User: The target is an anti-sigma factor antagonist from Streptomycetaceae.

Target sequence: MLMDWLRVSSHRHEGWTVVEVSGELDVATRNQLGDHLEEVIAERTPARVVLDMSGLDFCDASGLSVLVAAHHAAKGRQGQLRLVCPQRRIRRLLHITELSDVMPVFDTVAQATAAVKDREEEVLQPWPGLQSEVTS

Starting binder: SRLRREFERLIREMRRVVRETYGEERARLPGARDMFALLYIIANLPQGSPEAEEARRILNEVLEVVNRVEGEEDEEYFFEVARR

Predicted structure:
Amino acid sequence: MLMDWLRVSSHRHEGWTVVEVSGELDVATRNQLGDHLEEVIAERTPARVVLDMSGLDFCDASGLSVLVAAHHAAKGRQGQLRLVCPQRRIRRLLHITELSDVMPVFDTVAQATAAVKDREEEVLQPWPGLQSEVTS
Amino acid sequence: SRLRREFERLIREMRRVVRETYGEERARLPGARDMFALLYIIANLPQGSPEAEEARRILNEVLEVVNRVEGEEDEEYFFEVARR
Repeated sequence: MLMDWLRVSSHRHEGWTVVEVSGELDVATRNQLGDHLEEVIAERTPARVVLDMSGLDFCDASGLSVLVAAHHAAKGRQGQLRLVCPQRRIRRLLHITELSDVMPVFDTVAQATAAVKDREEEVLQPWPGLQSEVTS
Repeated sequence: SRLRREFERLIREMRRVVRETYGEERARLPGARDMFALLYIIANLPQGSPEAEEARRILNEVLEVVNRVEGEEDEEYFFEVARR
């Protein structure tokens, strides 16, 4: 049985899968969100996912790493991960880690699902990454 | 300030971990995004690996310092230092 520290659910909206997360996102709970995101991203190509973080009370480095993994998974499905994060405190973490340069961040789900229809996301290339510098 | 010095120390530790994991060639690139690189390490290495645990610990300390900042001037300073 999963702990009540984190709740994850999802539904379809306007051509997007909206994943809602609430509670505390940390090392103990990150796999619950990560596994759910992986599942919904795998369901479609292109994978269009909005992660609604407005219910989060806490997020640390383990939580932010889930966003990196989900971003790359969505890109691998010719898609995109968008974030809804109205909390100033968590938005600051997205800013200092530069995740907000990689994934669009919005205040509401309505904004996230409406924003992009007529613009190809000349969206940031995926972080070129550790591996391409070392392994190639 | 004390907060700024603490942040600077943590950034140096972060860069050491990135260099040890990624190599010197990555560390020489201008504009390297070290915090994103740490998040990538945390996401891709096995749970419980020493490298992932160290990256997680360091970045969490950085985030704690950022959470204690009360002014935009300190926030801008932290962003500048991180990009160095």

Reply: All structures and binding outcomes here are computed predictions, not laboratory measurements.

User: What does glutamate in place of the binder's Arg68 do?

Reply: Arg68, in helix 3, has no lasting target contact. The swap is predicted to be neutral. Glutamate finds no partner either, which probably makes the charge reversal harmless.

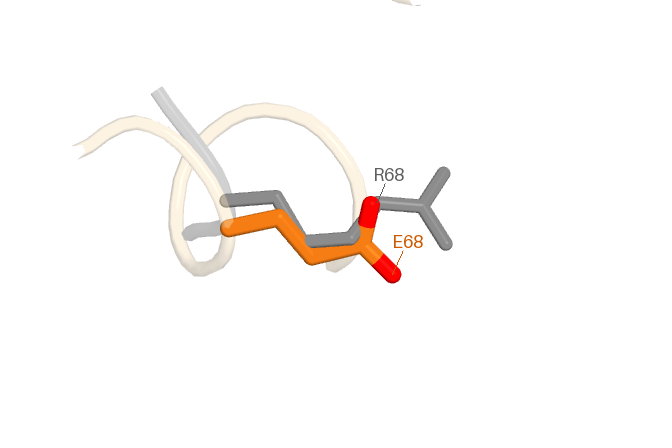
Glutamate in place of Arg68, with the old side chain gray and the new orange; target residues, blue elsewhere, are too distant to draw. In every panel, a dashed line is a polar contact in that particular model; the text counts only contacts that most of the models share.

User: And alanine in place of Gln47?

Reply: This loop residue grazes the target's Arg30. Predicted affinity holds steady, so the starting design stays. Alanine grazes Arg30 too, suggesting the amide adds little.

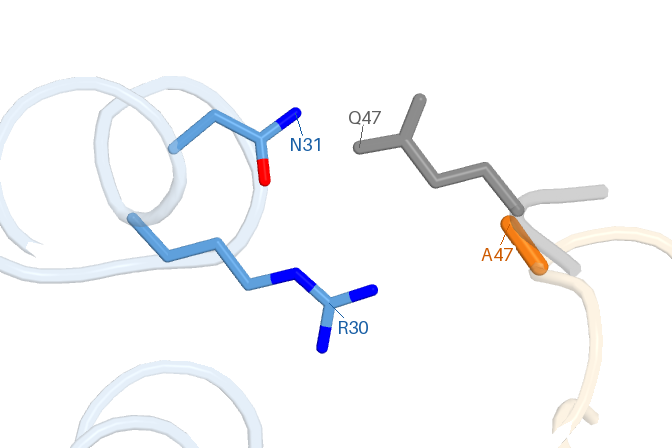
Alanine in place of Gln47, beside target Arg30 and Asn31.

User: What about leucine in place of Arg26 with phenylalanine in place of Asn67?

Reply: Arg26, in helix 1, rests on target Trp127, while Asn67, in helix 3, brushes target Arg89, Arg92 and Leu93. The modelled interaction gets much weaker. Leucine loses Trp127, phenylalanine meets Arg89, and the binder shifts, losing hydrogen bonds to target Ala61 and Arg92. Either swap could be responsible.

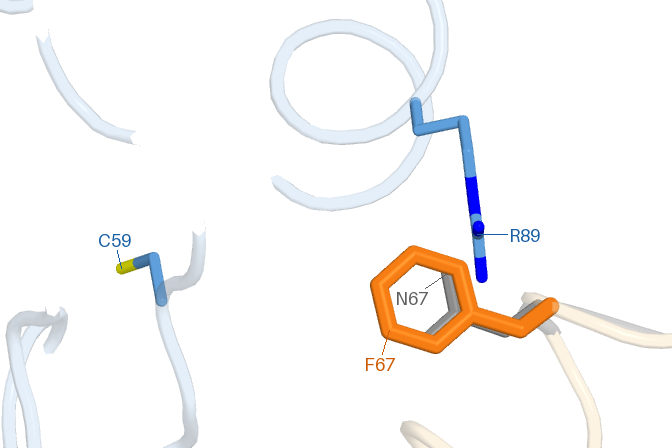
Phenylalanine in place of Asn67 near target Cys59 and Arg89, with the old binder overlaid on the new pose.

User: And arginine in place of Asn67, alone?

Reply: Asparagine only skims the target, and this swap is predicted to boost binding, making the mutant the running best. Arginine lies against target Phe58 and hydrogen-bonds to the backbone of Cys59. Its length probably carries a hydrogen-bond donor to where asparagine cannot reach.

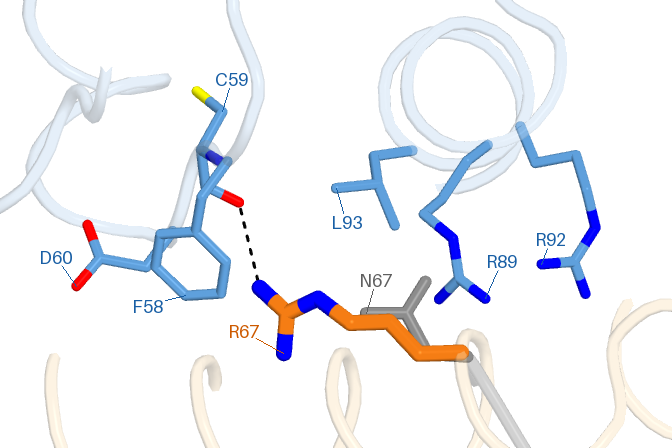
Arginine in place of Asn67, with target Phe58, Cys59 and Arg89.

User: How about leucine in place of Arg33 and tyrosine in place of Leu39?

Reply: Loop residue Arg33 forms salt bridges with target Glu98 and Asp101. Leu39, in helix 2, nestles among target Ala61, Leu64, Ser65, Val68, Thr97 and Leu99. Predicted affinity falls sharply, and no reliable bound arrangement emerges. Lost charge pairing and crowding by the ring are both plausible causes.

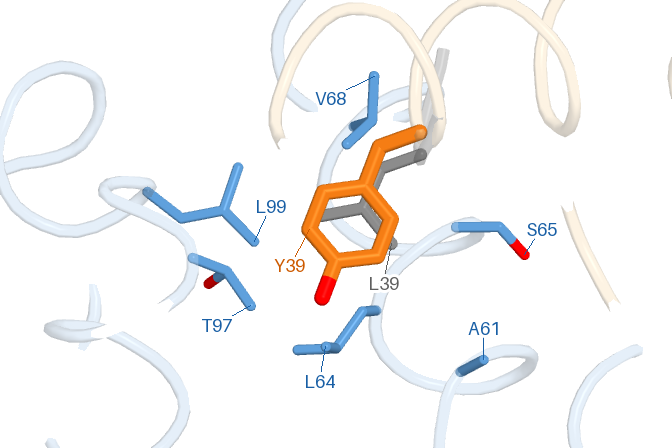
Tyrosine in place of Leu39, among target Leu64, Val68, Thr97 and Leu99.

User: What happens with leucine in place of Phe36?

Reply: Phe36, in helix 2, touches target Val68, Leu99 and Trp127. The swap is predicted to be strongly deleterious. Leucine only grazes target Ile96 and Thr97, so this hydrophobic patch seems to need a broad ring.

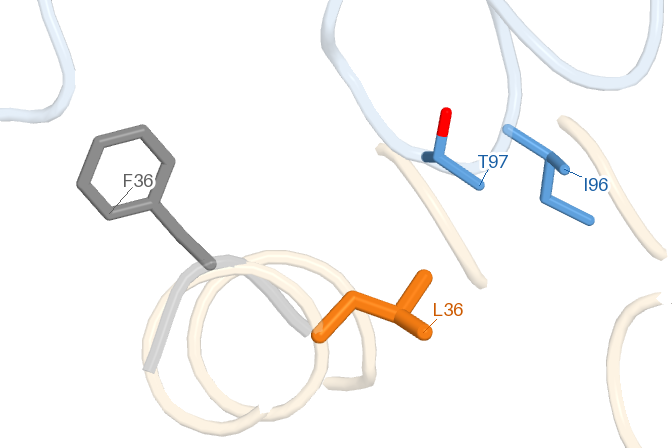
Leucine in place of Phe36 near target Ile96 and Thr97, with the old binder overlaid on the new pose.

User: And glycine in place of Ala32 with tyrosine in place of Leu39?

Reply: Ala32, in a loop, has no stable contact, while Leu39 fills its largely nonpolar site. This mutant underperforms badly in silico. Glycine brushes target Trp127, and tyrosine hydrogen-bonds to target Thr97 but loses Ala61 and Ser65. A second poor result with Tyr39 suggests excess bulk, though neither mutant isolates it.

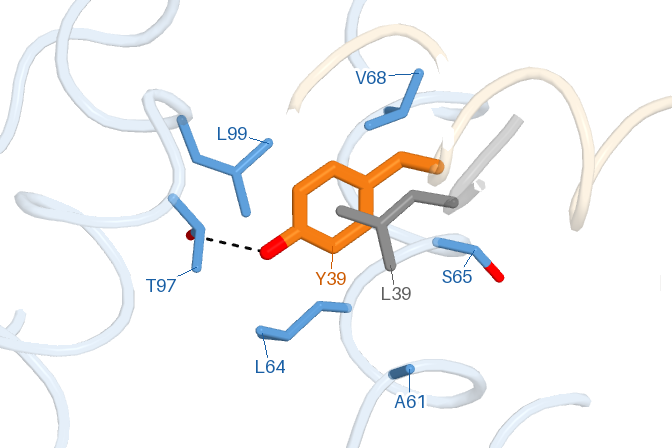
Tyrosine in place of Leu39, with target Ala61, Ser65 and Thr97.

User: What about valine in place of Leu39 and leucine in place of Phe79?

Reply: Leu39 sits as before, and Phe79, in helix 4, meets target Arg92, His95 and Ile96. The modelled interaction is about as strong, leaving the running best unchanged. Valine keeps target Leu64, Ser65, Val68 and Thr97, while Leu79 keeps Ile96. Smaller hydrophobic side chains apparently preserve enough packing.

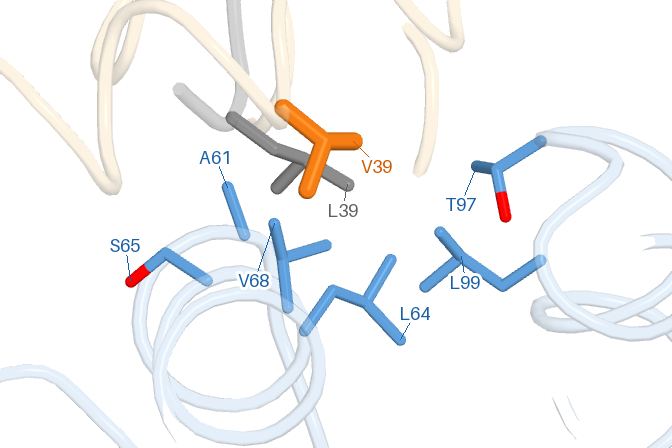
Valine in place of Leu39, amid target Leu64, Ser65, Val68 and Thr97.

User: And leucine in place of Arg26 with phenylalanine in place of Leu45?

Reply: Arg26 leans on target Trp127, and loop residue Leu45 has no regular partner. The pair is predicted to be neutral and is not kept. Neither new residue engages the target. Arg26 thus looks dispensable, casting suspicion on Phe67 in the earlier pairing.

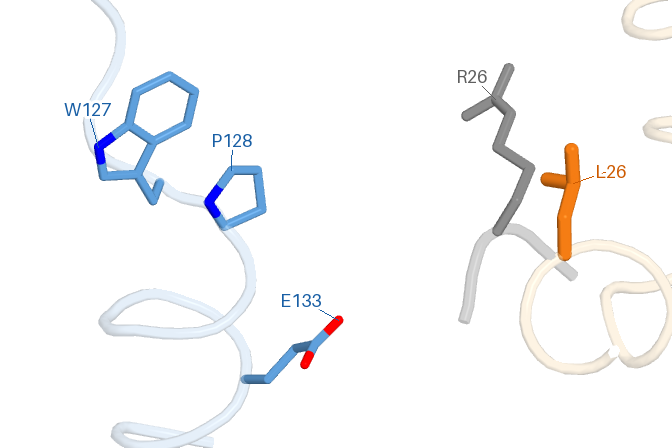
Leucine in place of Arg26, near target Trp127, Pro128 and Glu133.

User: What does tryptophan in place of Leu63 do?

Reply: Leu63, in helix 3, sits against target Asp60 and Ala61. The swap is predicted to diminish binding greatly. The binder cannot be placed with confidence, perhaps because the indole is too large here.

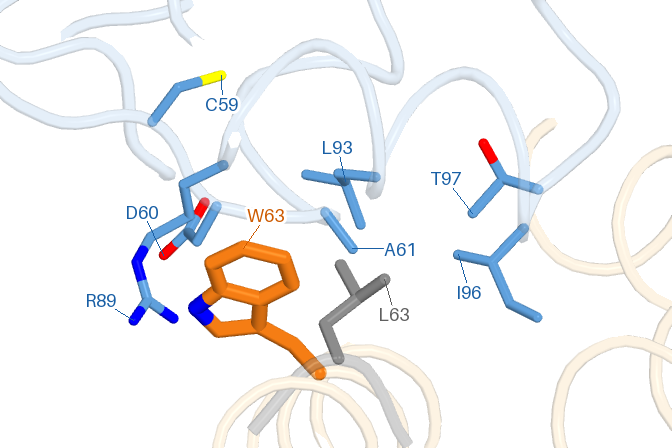
Tryptophan in place of Leu63, with target Asp60, Ala61 and Leu93.

User: How about leucine in place of Ala43 and lysine in place of Arg56?

Reply: Ala43, in helix 2, touches target Ser65, and Arg56, in helix 3, skims target Ala61 and Ser62. Predicted affinity falls. Lysine keeps those light contacts, but leucine meets target Val68 and Ala69, and the binder's Ile42 loses Ser65. Leucine may wedge the helices apart, although the swaps are not separated.

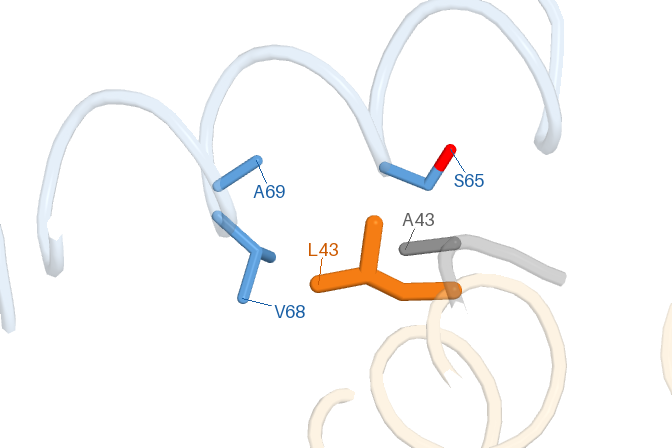
Leucine in place of Ala43, beside target Ser65, Val68 and Ala69.

User: And glutamine in place of both Leu39 and Arg83?

Reply: Leu39 occupies its hydrophobic site, and Arg83, in helix 4, hydrogen-bonds to the backbone of target His95. The modelled interaction gets weaker. Gln39 retains target Val68 and Leu99 and bonds to the backbone of Thr97, while Gln83 loses contact. Burying a polar amide, losing the His95 bond, or both may explain it.

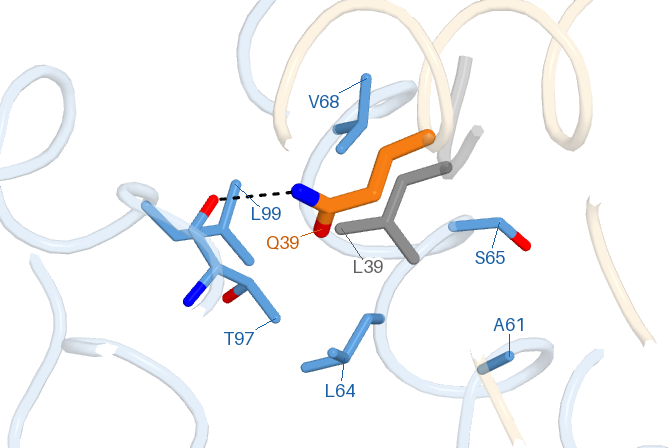
Glutamine in place of Leu39, with target Val68, Thr97 and Leu99.

User: What about glutamine in place of Leu59?

Reply: Leu59, in helix 3, covers target Ala61. Predicted affinity falls steeply, with no trustworthy pose. A polar amide probably makes a poor partner for alanine's methyl group.

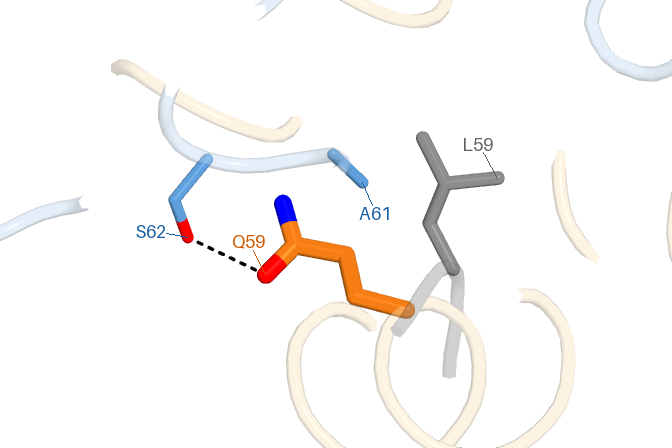
Glutamine in place of Leu59, beside target Ala61 and Ser62.

User: And leucine in place of Phe36 with phenylalanine in place of Leu59?

Reply: Phe36 contacts target Val68, Leu99 and Trp127, and Leu59 contacts target Ala61. Together the swaps are predicted to be highly deleterious. Leu36 loses Val68. Phe59 adds target Leu64 and Thr97, but the binder's Arg67 comes off target Phe58. Leu36 alone already fares very poorly, so the effect of Phe59 is unclear.

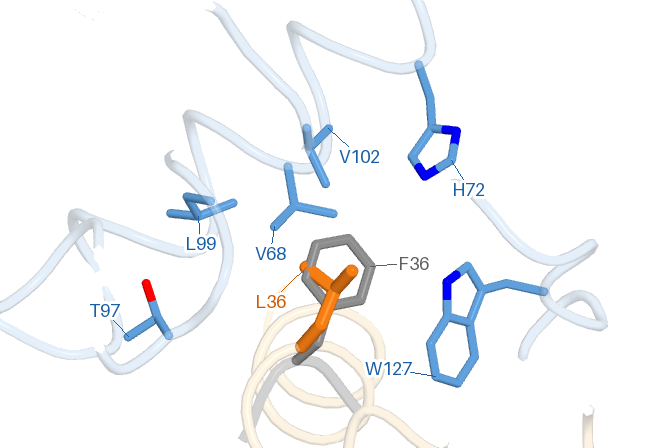
Leucine in place of Phe36, with target Val68, Leu99 and Trp127.

User: How about serine in place of Ala32 and tyrosine in place of Phe36?

Reply: Ala32 lacks a steady partner, and Phe36 lies on its hydrophobic patch. This mutant outperforms the running best in silico and replaces it. Tyrosine keeps target Val68 and Leu99 and trades Trp127 for Val102, while the binder's Phe7 gains target Ile96. Serine makes no lasting contact, so the ring's fit is the likelier cause, but neither swap is tested alone.

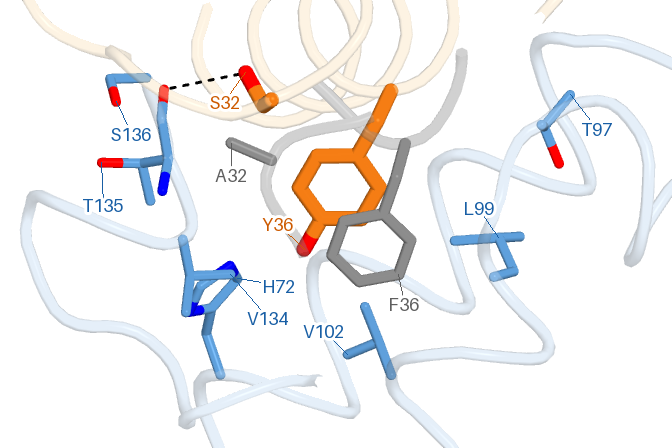
Tyrosine in place of Phe36 and serine in place of Ala32, with target His72, Leu99 and Val102.

User: And isoleucine in place of Arg67?

Reply: Arg67 engages target Phe58 and the backbone of Cys59. The swap is predicted to diminish binding. Isoleucine settles against target Arg89 and Leu93 instead, and the pose moves, probably because this short, nonpolar side chain cannot supply arginine's reach or hydrogen bond.

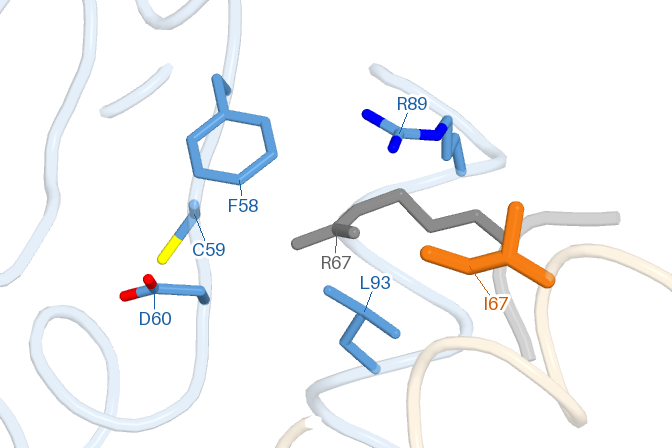
Isoleucine in place of Arg67, with target Phe58, Cys59, Arg89 and Leu93.

User: Which design comes out best overall?

Reply: The one carrying Ser32, Tyr36 and Arg67, which outperforms the start in silico and has a confidently predicted interface.

Its sequence: SRLRREFERLIREMRRVVRETYGEERARLPGSRDMYALLYIIANLPQGSPEAEEARRILNEVLEVVRRVEGEEDEEYFFEVARR

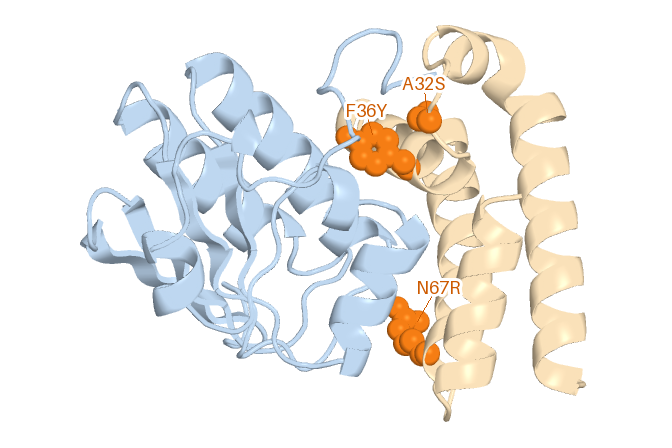
The final complex, with the target pale blue, the binder pale orange and the changed side chains as orange spheres.

User: What does this target want from a binder?

Reply: The predictions favor a hydrophobic face on binder helices 2 and 3. Position 36 suits an aromatic ring against target Val68 and Leu99. Position 39 suits an aliphatic residue, leucine or apparently valine, near target Leu64 and Thr97. Leucines at 59 and 63 cover target Ala61, and position 43 probably needs to stay small beside target Ser65.

Around that core, the predictions favor arginine at 67, reaching target Phe58 and Cys59. The best design also keeps salt bridges from Arg33 to target Glu98 and from Glu75 to target Arg88 and Arg92, though their separate value is untested. Binder positions 26, 45, 47 and 68 appear tolerant.

The modelling argues against leucine at 36, glutamine at 59, tryptophan at 63 and isoleucine at 67. On the less certain evidence of paired swaps, it also disfavors tyrosine or glutamine at 39, leucine at 43 and phenylalanine at 67.